# Mutating a nanobody against a bacterial VOC domain protein

The surface covered by this nanobody runs from an acidic patch of strand and loop, across exposed tryptophans, to a helix near the target's C-terminus. The target is a bacterial VOC domain-containing protein. All structures and binding outcomes here were predicted, and none was measured.

Target sequence: MIRHISAIAEVVDDVDAAVEFYRDVLGLTVEHKPGGYYATVEIAGALHFSIWSRSAAAEATFGDRAAVDRIPLGFSVEFEVDSVNDATDAIGERRWDVVQSPKTESWGQSTSRFMLPSGMLGGFSETPWARRISQDLKATSE

Starting nanobody: EVQLVESGGGLVQAGGSLRLSCVASGITVRMSTLAWYRQPPGNERDWVATILKQYQVYADSVKGRFTVSRDNAKNTLYLQMNSLEPEDTATYYCWDFGHKIWGQGTLVTVSS

A model of the two together, with the target as the first chain:
């Protein structure tokens, strides 16, 4: 079952330009390596908020950094779940297309990805530490 | 360029303590999701502990014995390991979740 939102990312073509908006227009603290594929935005209310290059999202989703035309621009959301396999099977049984089948990374996180109804990228994650955080978040939200 | 460099490993007697350090460059430790993993000889790499924002979370096998922390001024992640057991013998790695970068590791050997 879905536990919480594990990550929110704005998927963009130009990370450096997006960083200027969050840092200089919104006044947020942003960790950014110029020319990098990823930047972290410090903000309350999200466990992980980032700016994510379209090419890095293509690599993560399809294993091919050049597959950018298959990755939509806009906000991506990841839902932390008990089991990525079960959650992915459940949406497939309800006839919702999966664009990345479950895979487990060398650091023990499992992911799958699908398109949200708006056409934006979404996904499931199963992260080694997330169970411990999920219990804390659930307790405080009631 | 993002780099993570571990140190502080060594030989220690069971029941003893060690503190591992992971010095980071190219990232800001305060803002990063960082973790310790360990690889026992001949085995897969296992998650040990994570620090994310105000949260410090631990694998069940180390909870109560290990403490993860950071020093933002030194841009360094620490792992304090107490009450060490022979099964804690492993190469310990620092991991940055955002950039998917590993350090080179530091060996901890716990003798009985």
């Amino acid at each position: 079952m879905i536990r919480h939102i594990s990550a929110i990312a704005e998927v963009v073509d130009d990370v450096d330009a997006a960083v200027e908006f969050y840092r200089d227009v919104l006044g947020l603290t942003v960790e950014h390596k110029p020319g990098g594929y990823y930047a972290t935005v410090e903000i309350a209310g999200a466990l992980h908020f980032s700016i994510w290059s379209r090419s890095a999202a293509a690599e993560a989703t399809f294993g091919d950094r050049a597959a950018v035309d298959r990755i939509p621009l806009g906000f991506s959301v990841e839902f932390e779940v008990d089991s990525v396999n079960d959650a992915t099977d459940a949406i497939g049984e309800r006839r919702w297309d999966v664009v990345q089948s479950p895979k487990t990374e060398s650091w023990g996180q499992s992911t799958s990805r699908f398109m949200l109804p708006s056409g934006m990228l979404g996904g499931f994650s199963e992260t080694p530490w997330a169970r411990r955080i999920s219990q804390d978040l659930k307790a405080t939200s009631e | 360029e993002v780099q993570l460099v571990e140190s502080g490993g060594g030989l220690v007697q069971a029941g003893g303590s060690l503190r591992l350090s992971c010095v980071a460059s190219g990232i800001t430790v305060r803002m990063s999701t960082l973790a310790w993993y360990r690889q026992p000889p001949g085995n897969e790499r296992d998650w040990v502990a994570t620090i994310l924002k105000q949260y410090q979370v631990y694998a069940d096998s180390v909870k109560g014995r290990f403490t993860v922390s950071r020093d933002n001024a030194k841009n360094t992640l620490y792992l304090q390991m107490n009450s060490l057991e022979p099964e804690d013998t492993a190469t310990y790695y620092c991991w940055d979740f955002g950039h998917k970068i590993w350090g080179q590791g530091t060996l901890v050997t716990v003798s009985s």

Numbering is sequential along each chain, rather than by an antibody scheme. Mutations are always in the binder, and each candidate was compared with its parent sequence, the best design up to that point.

## 1. M31R/L52I/K53T

Binder Met31, in CDR1, lay against target Thr29, Val30, Glu31, Thr40 and Glu42. In CDR2, Leu52 grazed target Leu47 and Ile133, while Lys53 hydrogen-bonded to the target backbone at Ile43 and Ala46 and leaned on Leu47. With M31R/L52I/K53T, the binder likely ranked below the parent sequence. It could not be placed reliably, though a short threonine would presumably struggle to reach the lysine's partners.

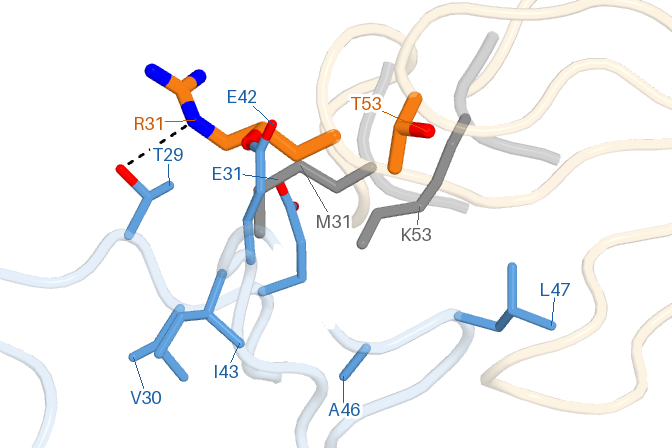
M31R and K53T near target Glu31, Glu42, Ile43 and Ala46, with old side chains gray, new ones orange and target residues blue. These views use one predicted model apiece and draw its polar contacts as dashes; the text goes by what most predictions agree on, which may be fewer bonds.

## 2. M31W/L52V

This candidate enlarged Met31, beside the target's glutamates, and shortened the loosely engaged Leu52. Applied to the parent sequence, M31W/L52V was predicted to disfavor binding. No dependable complex emerged, so crowding by the indole is only a guess.

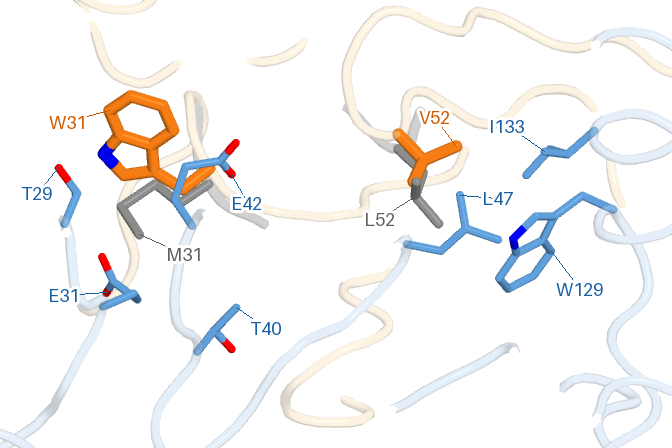
M31W and L52V with target Glu31, Glu42, Leu47 and Ile133.

## 3. M31F/L52F/Y55F

Phenylalanine replaced Met31, Leu52 and CDR2 Tyr55, which had rested on target Leu47, Ile133 and Asp136. It would seem that M31F/L52F/Y55F left predicted affinity lower. The binding geometry was uncertain, and no single mutation could be blamed.

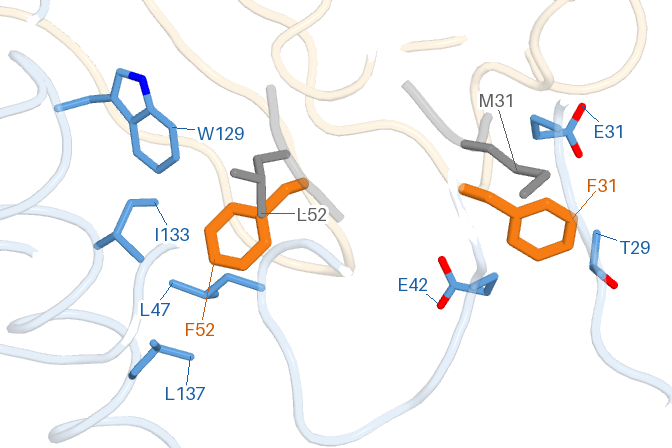
M31F and L52F with target Glu31, Glu42, Leu47 and Ile133.

## 4. T28S/R30A

In CDR1, Thr28 made a backbone hydrogen bond to target Glu31, and Arg30 formed a salt bridge with target Glu42. The T28S/R30A variant performed on par with the parent sequence in the prediction and was not kept. Ser28 retained the backbone bond, Ala30 made no lasting contact, and Leu52 settled against target Ile133. The salt bridge apparently contributed little.

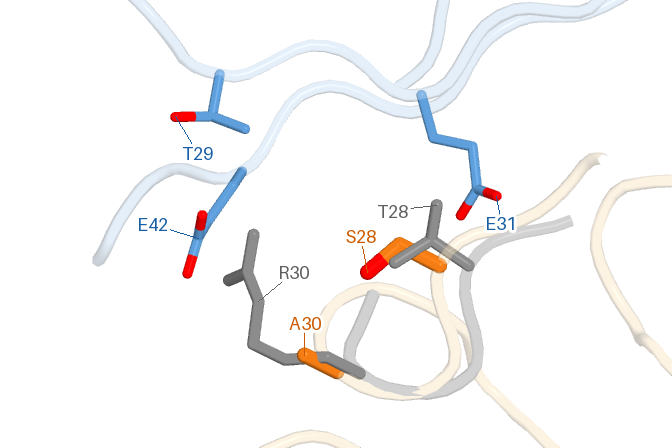
T28S and R30A beside target Thr29, Glu31 and Glu42.

## 5. M31Q/S32Q/K53F

Glutamines replaced Met31 and Ser32, which only brushed target Glu31, and phenylalanine replaced the loop-binding Lys53. The computed verdict on M31Q/S32Q/K53F was detrimental. The model gave no trustworthy placement, but a phenyl ring cannot donate the lysine's hydrogen bonds, which may have mattered.

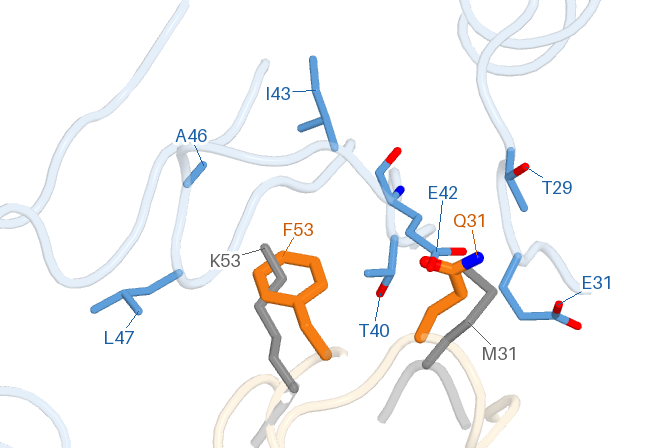
M31Q and K53F with target Glu31, Glu42, Ile43 and Ala46.

## 6. M31I/Y58H

The change at Met31, over the acidic patch, was paired with one at CDR2 Tyr58, which made a backbone hydrogen bond to target Arg132. M31I/Y58H was predicted to strengthen binding and became the parent sequence. Ile31 touched just target Glu31 and Glu42, and His58 kept the backbone bond. Leu52 gained contact with target Ile133, while Thr28 lost its bond. These shifts did not clearly explain the improvement.

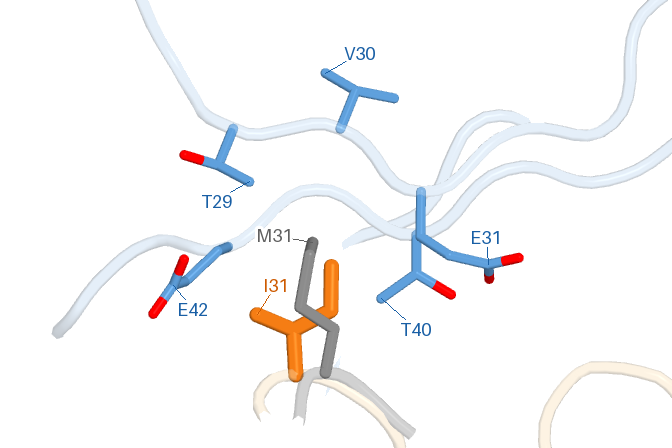
M31I against target Thr29, Glu31, Thr40 and Glu42.

## 7. A35D/H58P/F97R

Binder Ala35 had no persistent partner, His58 bonded to target Arg132, and CDR3 Phe97 lay against target His48 and Trp129. With A35D/H58P/F97R, the binder likely ranked far below the parent sequence. No reliable complex was found. Proline may have distorted the backbone, and aspartate may have buried a charge within the nanobody.

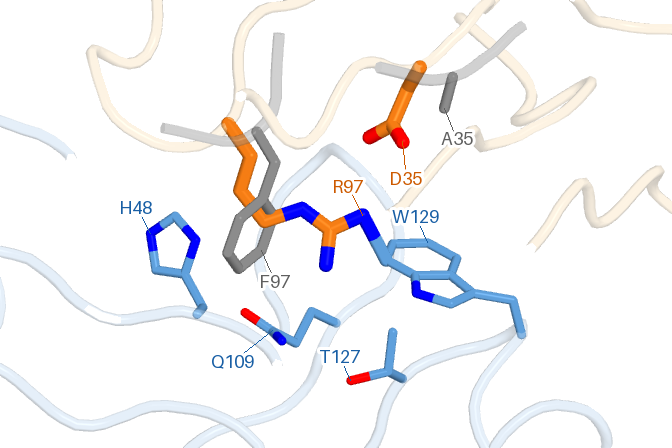
F97R and A35D near target His48, Gln109 and Trp129.

## 8. F97H

Here Phe97 alone was changed, where it met target His48 and Trp129. Applied to the parent sequence, F97H favored binding in the model and was carried forward. His97 kept the Trp129 contact, binder Thr33 joined it there, and Thr28 recovered its backbone bond to target Glu31. A smaller, more polar ring perhaps let CDR1 seat better.

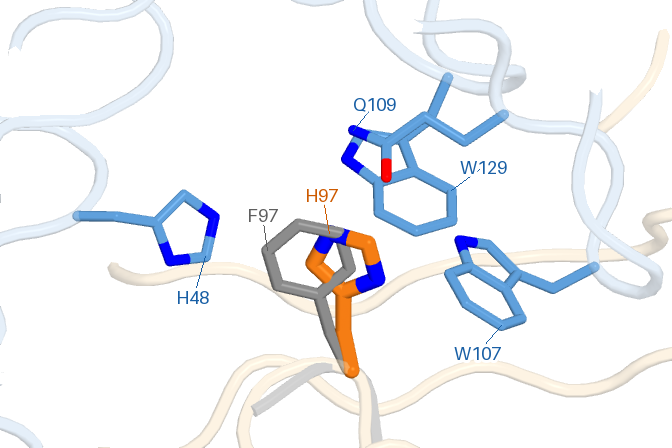
F97H among target His48, Trp107, Gln109 and Trp129.

## 9. Y55F/G98N/H99F

Binder Tyr55 touched target Ile133 and Asp136. In CDR3, Gly98 skimmed target Tyr38, and His99 skimmed Glu31 and Tyr38. It would seem that Y55F/G98N/H99F left predicted affinity higher, and all three mutations were retained. Phe55 lay against target Ile133 and Leu137, Asn98 hydrogen-bonded to Thr40, and Phe99 met Glu31. Thr28 also added a bond to that glutamate. Fuller CDR3 engagement and a nonpolar ring on the helix could both have helped.

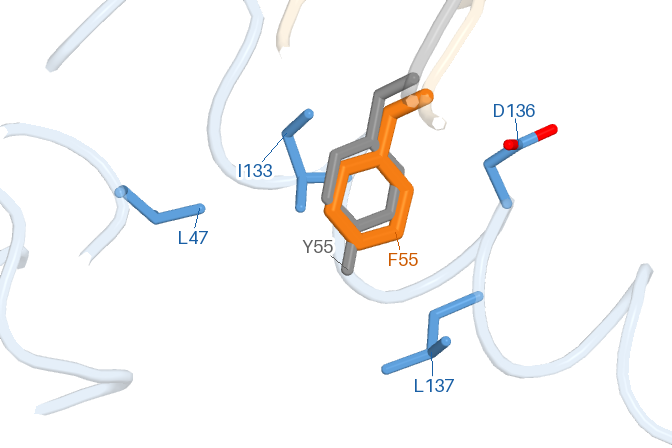
Y55F beside target Leu47, Ile133, Asp136 and Leu137.

## 10. T33A/L52R

Binder Thr33 hydrogen-bonded to target His48 and touched Trp129, while Leu52 nestled against target Leu47, His48 and Ile133. The T33A/L52R variant was predicted to perform far worse than the parent sequence. Its position was unresolved, but losing a hydroxyl and putting charge among hydrophobic side chains were both plausible costs.

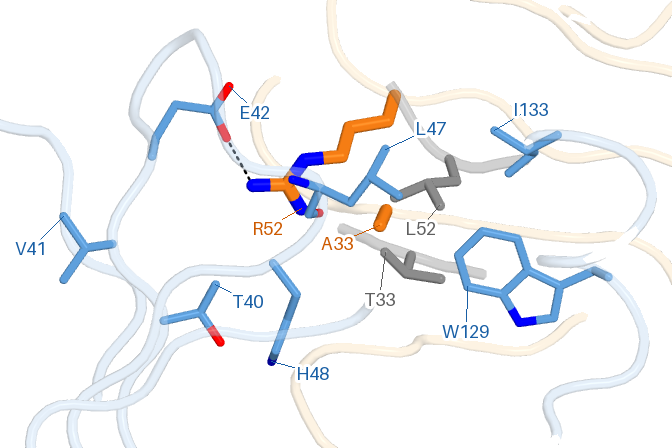
L52R and T33A with target Leu47, His48, Trp129 and Ile133.

## 11. K53G

This candidate removed the Lys53 side chain, which bonded to the target backbone at Ile43 and Ala46 and lay along Leu47. The computed verdict on K53G was strongly detrimental. Gly53 held no stable contact, binder Thr33 let go of target His48, and Ile27 left target Glu31. The lysine probably anchored more than its own loop, although glycine's flexibility may also have contributed.

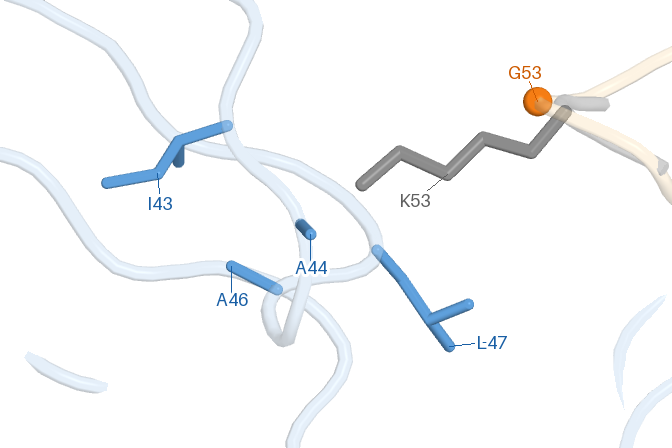
K53G beside target Ile43, Ala44, Ala46 and Leu47.

## 12. I31K/T33H/T50L

Binder Ile31 touched the target's glutamates, Thr33 engaged His48 and Trp129, and CDR2 Thr50 also met Trp129. I31K/T33H/T50L was predicted to weaken binding greatly. No convincing arrangement emerged. Larger residues may have crowded the tryptophan, and adding positive charge near the glutamates did not rescue the combination.

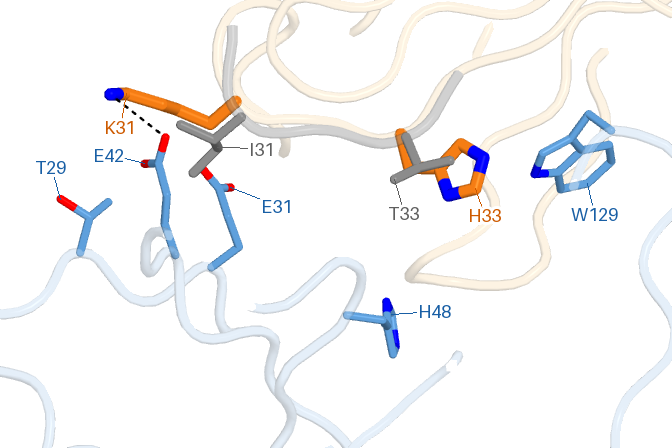
I31K and T33H with target Glu31, Glu42, His48 and Trp129.

## 13. L52I/F55Y/N98G

Binder Leu52 contacted target Leu47, His48 and Ile133, Phe55 sat on the helix, and Asn98 bonded to target Thr40. With L52I/F55Y/N98G, the binder likely ranked far below the parent sequence. Gly98 lost that bond, Ile52 and Thr33 both left target His48, and Val57 left Ile133. Tyr55 actually touched more of the target, so the loosening around Thr40 and His48 seemed the likelier cause.

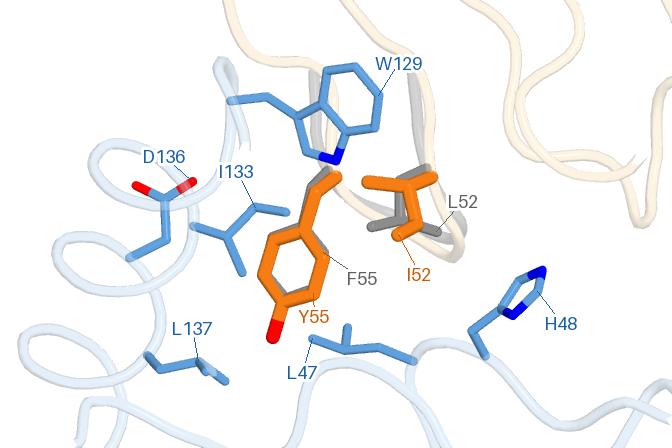
F55Y and L52I with target Leu47, His48, Ile133 and Asp136.

## 14. S32R/T50V

Binder Ser32 scarcely reached target Glu31, and Thr50 rested on target Trp129. Applied to the parent sequence, S32R/T50V was predicted to favor binding, and it became the new parent. Arg32 formed a salt bridge with target Glu31 and touched Thr40, while Val50 stayed on Trp129. Phe99 extended to target His32 and Lys33, and Val2 reached Pro34, although the Ile27 contact and Thr33's hold on Trp129 were lost. Charge pairing and a nonpolar partner for the indole were both plausible gains.

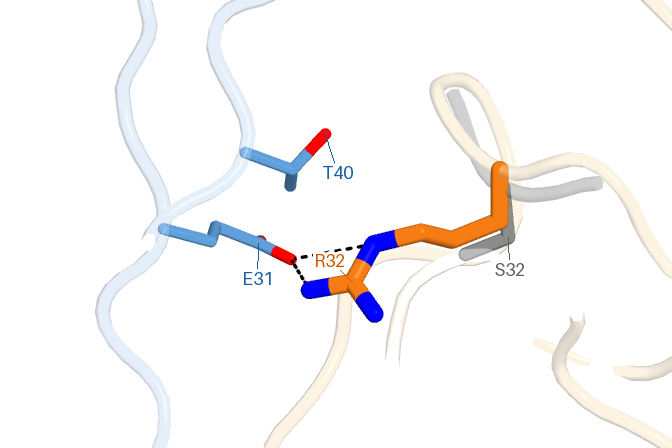
S32R beside target Glu31 and Thr40.

## 15. I27R/V50T/H58Y

CDR1 Ile27 grazed target Glu31, Val50 touched Trp129, and His58 bonded to Arg132. It would seem that I27R/V50T/H58Y left predicted affinity much lower. Arg27 only brushed target His32, while Thr50 and Tyr58 kept their predecessors' contacts. Despite gains elsewhere, binder Val2, Thr28 and Phe99 each lost an interaction, suggesting that this edge of the interface had slipped.

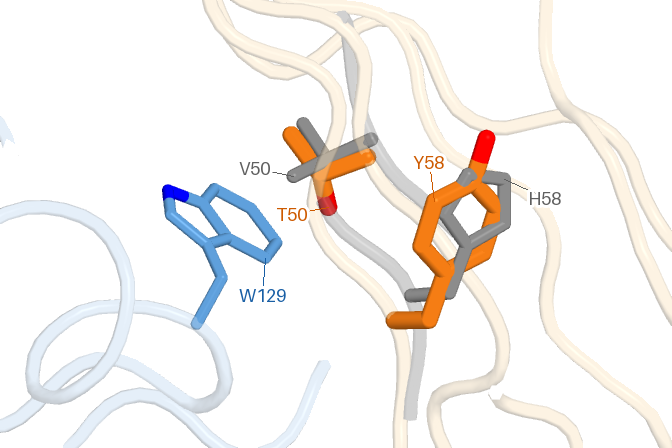
V50T and H58Y, shown with target Trp129.

## 16. I31G/T33P

Binder Ile31 lay against target Glu31 and Glu42, and Thr33 bonded to target His48. The I31G/T33P variant performed far worse than the parent sequence in the model. Gly31 hardly reached Glu42, Pro33 disengaged, and Thr28 lost a bond to target Glu31. Asn98 picked up a bond to His48, but this apparently could not offset the weakened CDR1 contacts.

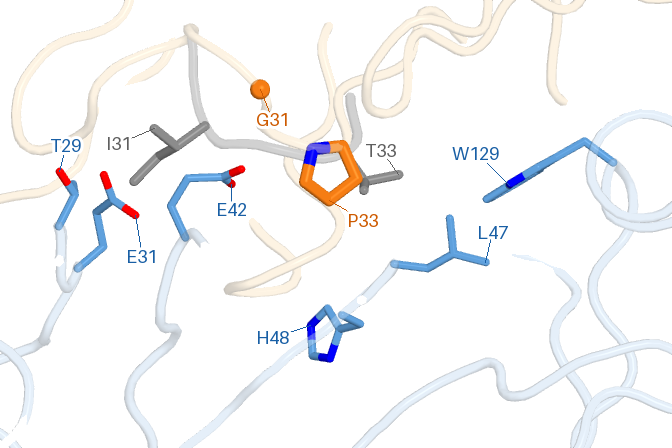
I31G and T33P with target Glu31, Glu42 and His48.

## 17. I27R/V57L

Binder Ile27 sat at the fringe of target Glu31, and CDR2 Val57 lay against target Arg132 and Ile133. The computed verdict on I27R/V57L was detrimental. Arg27 formed no salt bridge, and Leu57 additionally reached target Asp136. Binder Val2, Thr33 and Phe55 lost contacts with target Pro34, His48 and Ile133, respectively. Leucine may have displaced Phe55, though the arginine could equally have been responsible.

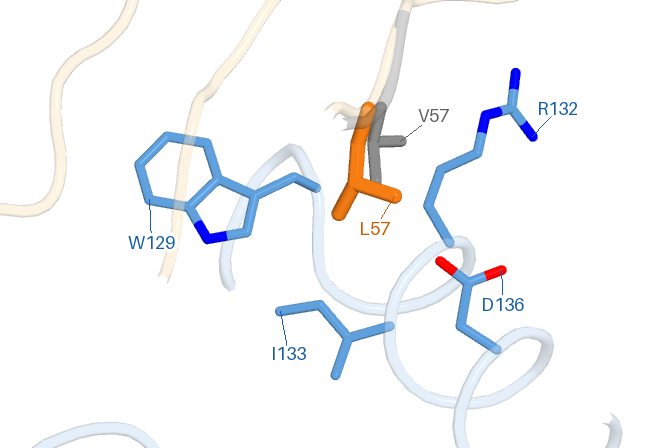
V57L against target Trp129, Arg132, Ile133 and Asp136.

## What the predictions favor at this surface

Candidate 14 was the best overall, carrying M31I/S32R/T50V/Y55F/Y58H/F97H/G98N/H99F. It was predicted to bind far better than the starting nanobody, with a confidently modelled interface.

Final nanobody: EVQLVESGGGLVQAGGSLRLSCVASGITVRIRTLAWYRQPPGNERDWVAVILKQFQVHADSVKGRFTVSRDNAKNTLYLQMNSLEPEDTATYYCWDHNFKIWGQGTLVTVSS

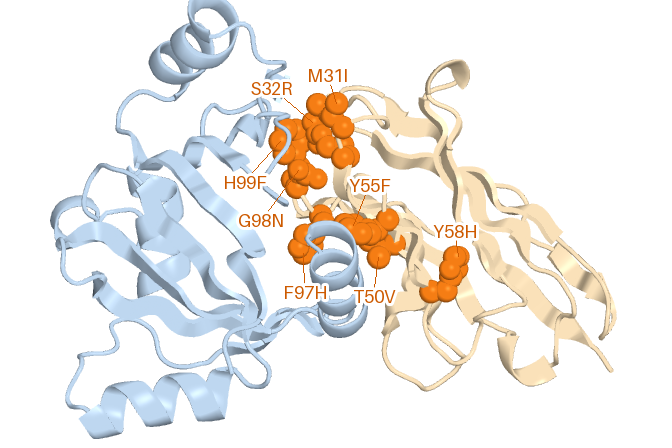
The final complex, with the target pale blue, the binder pale orange and side chains that differ from the start as orange spheres.

At the acidic patch, the predictions favored binder Ile31 beside Arg32, whose charge paired with target Glu31. Nearby, the small polar Thr33 and Asn98 bonded to target His48 and Thr40, and aromatic Phe99 covered the strand edge. Lys53 supplied a long hydrogen-bond donor to the target's loop backbone.

The target's tryptophans took mostly ring contacts: binder Tyr37, Trp95 and Trp102 at Trp107, and Trp47, His97 and the compact Val50 at Trp129. Its helix suited nonpolar Leu52, Phe55 and Val57, with binder Asp60 pairing with target Arg132.

Only histidine at 97 and the loss of Lys53 were tested alone, so the other preferences are less certain. The predictions argue against removing that lysine and, more tentatively, against replacing Thr33 or Leu52, putting arginine at 27, or using aromatic, long polar or glycine residues at binder position 31.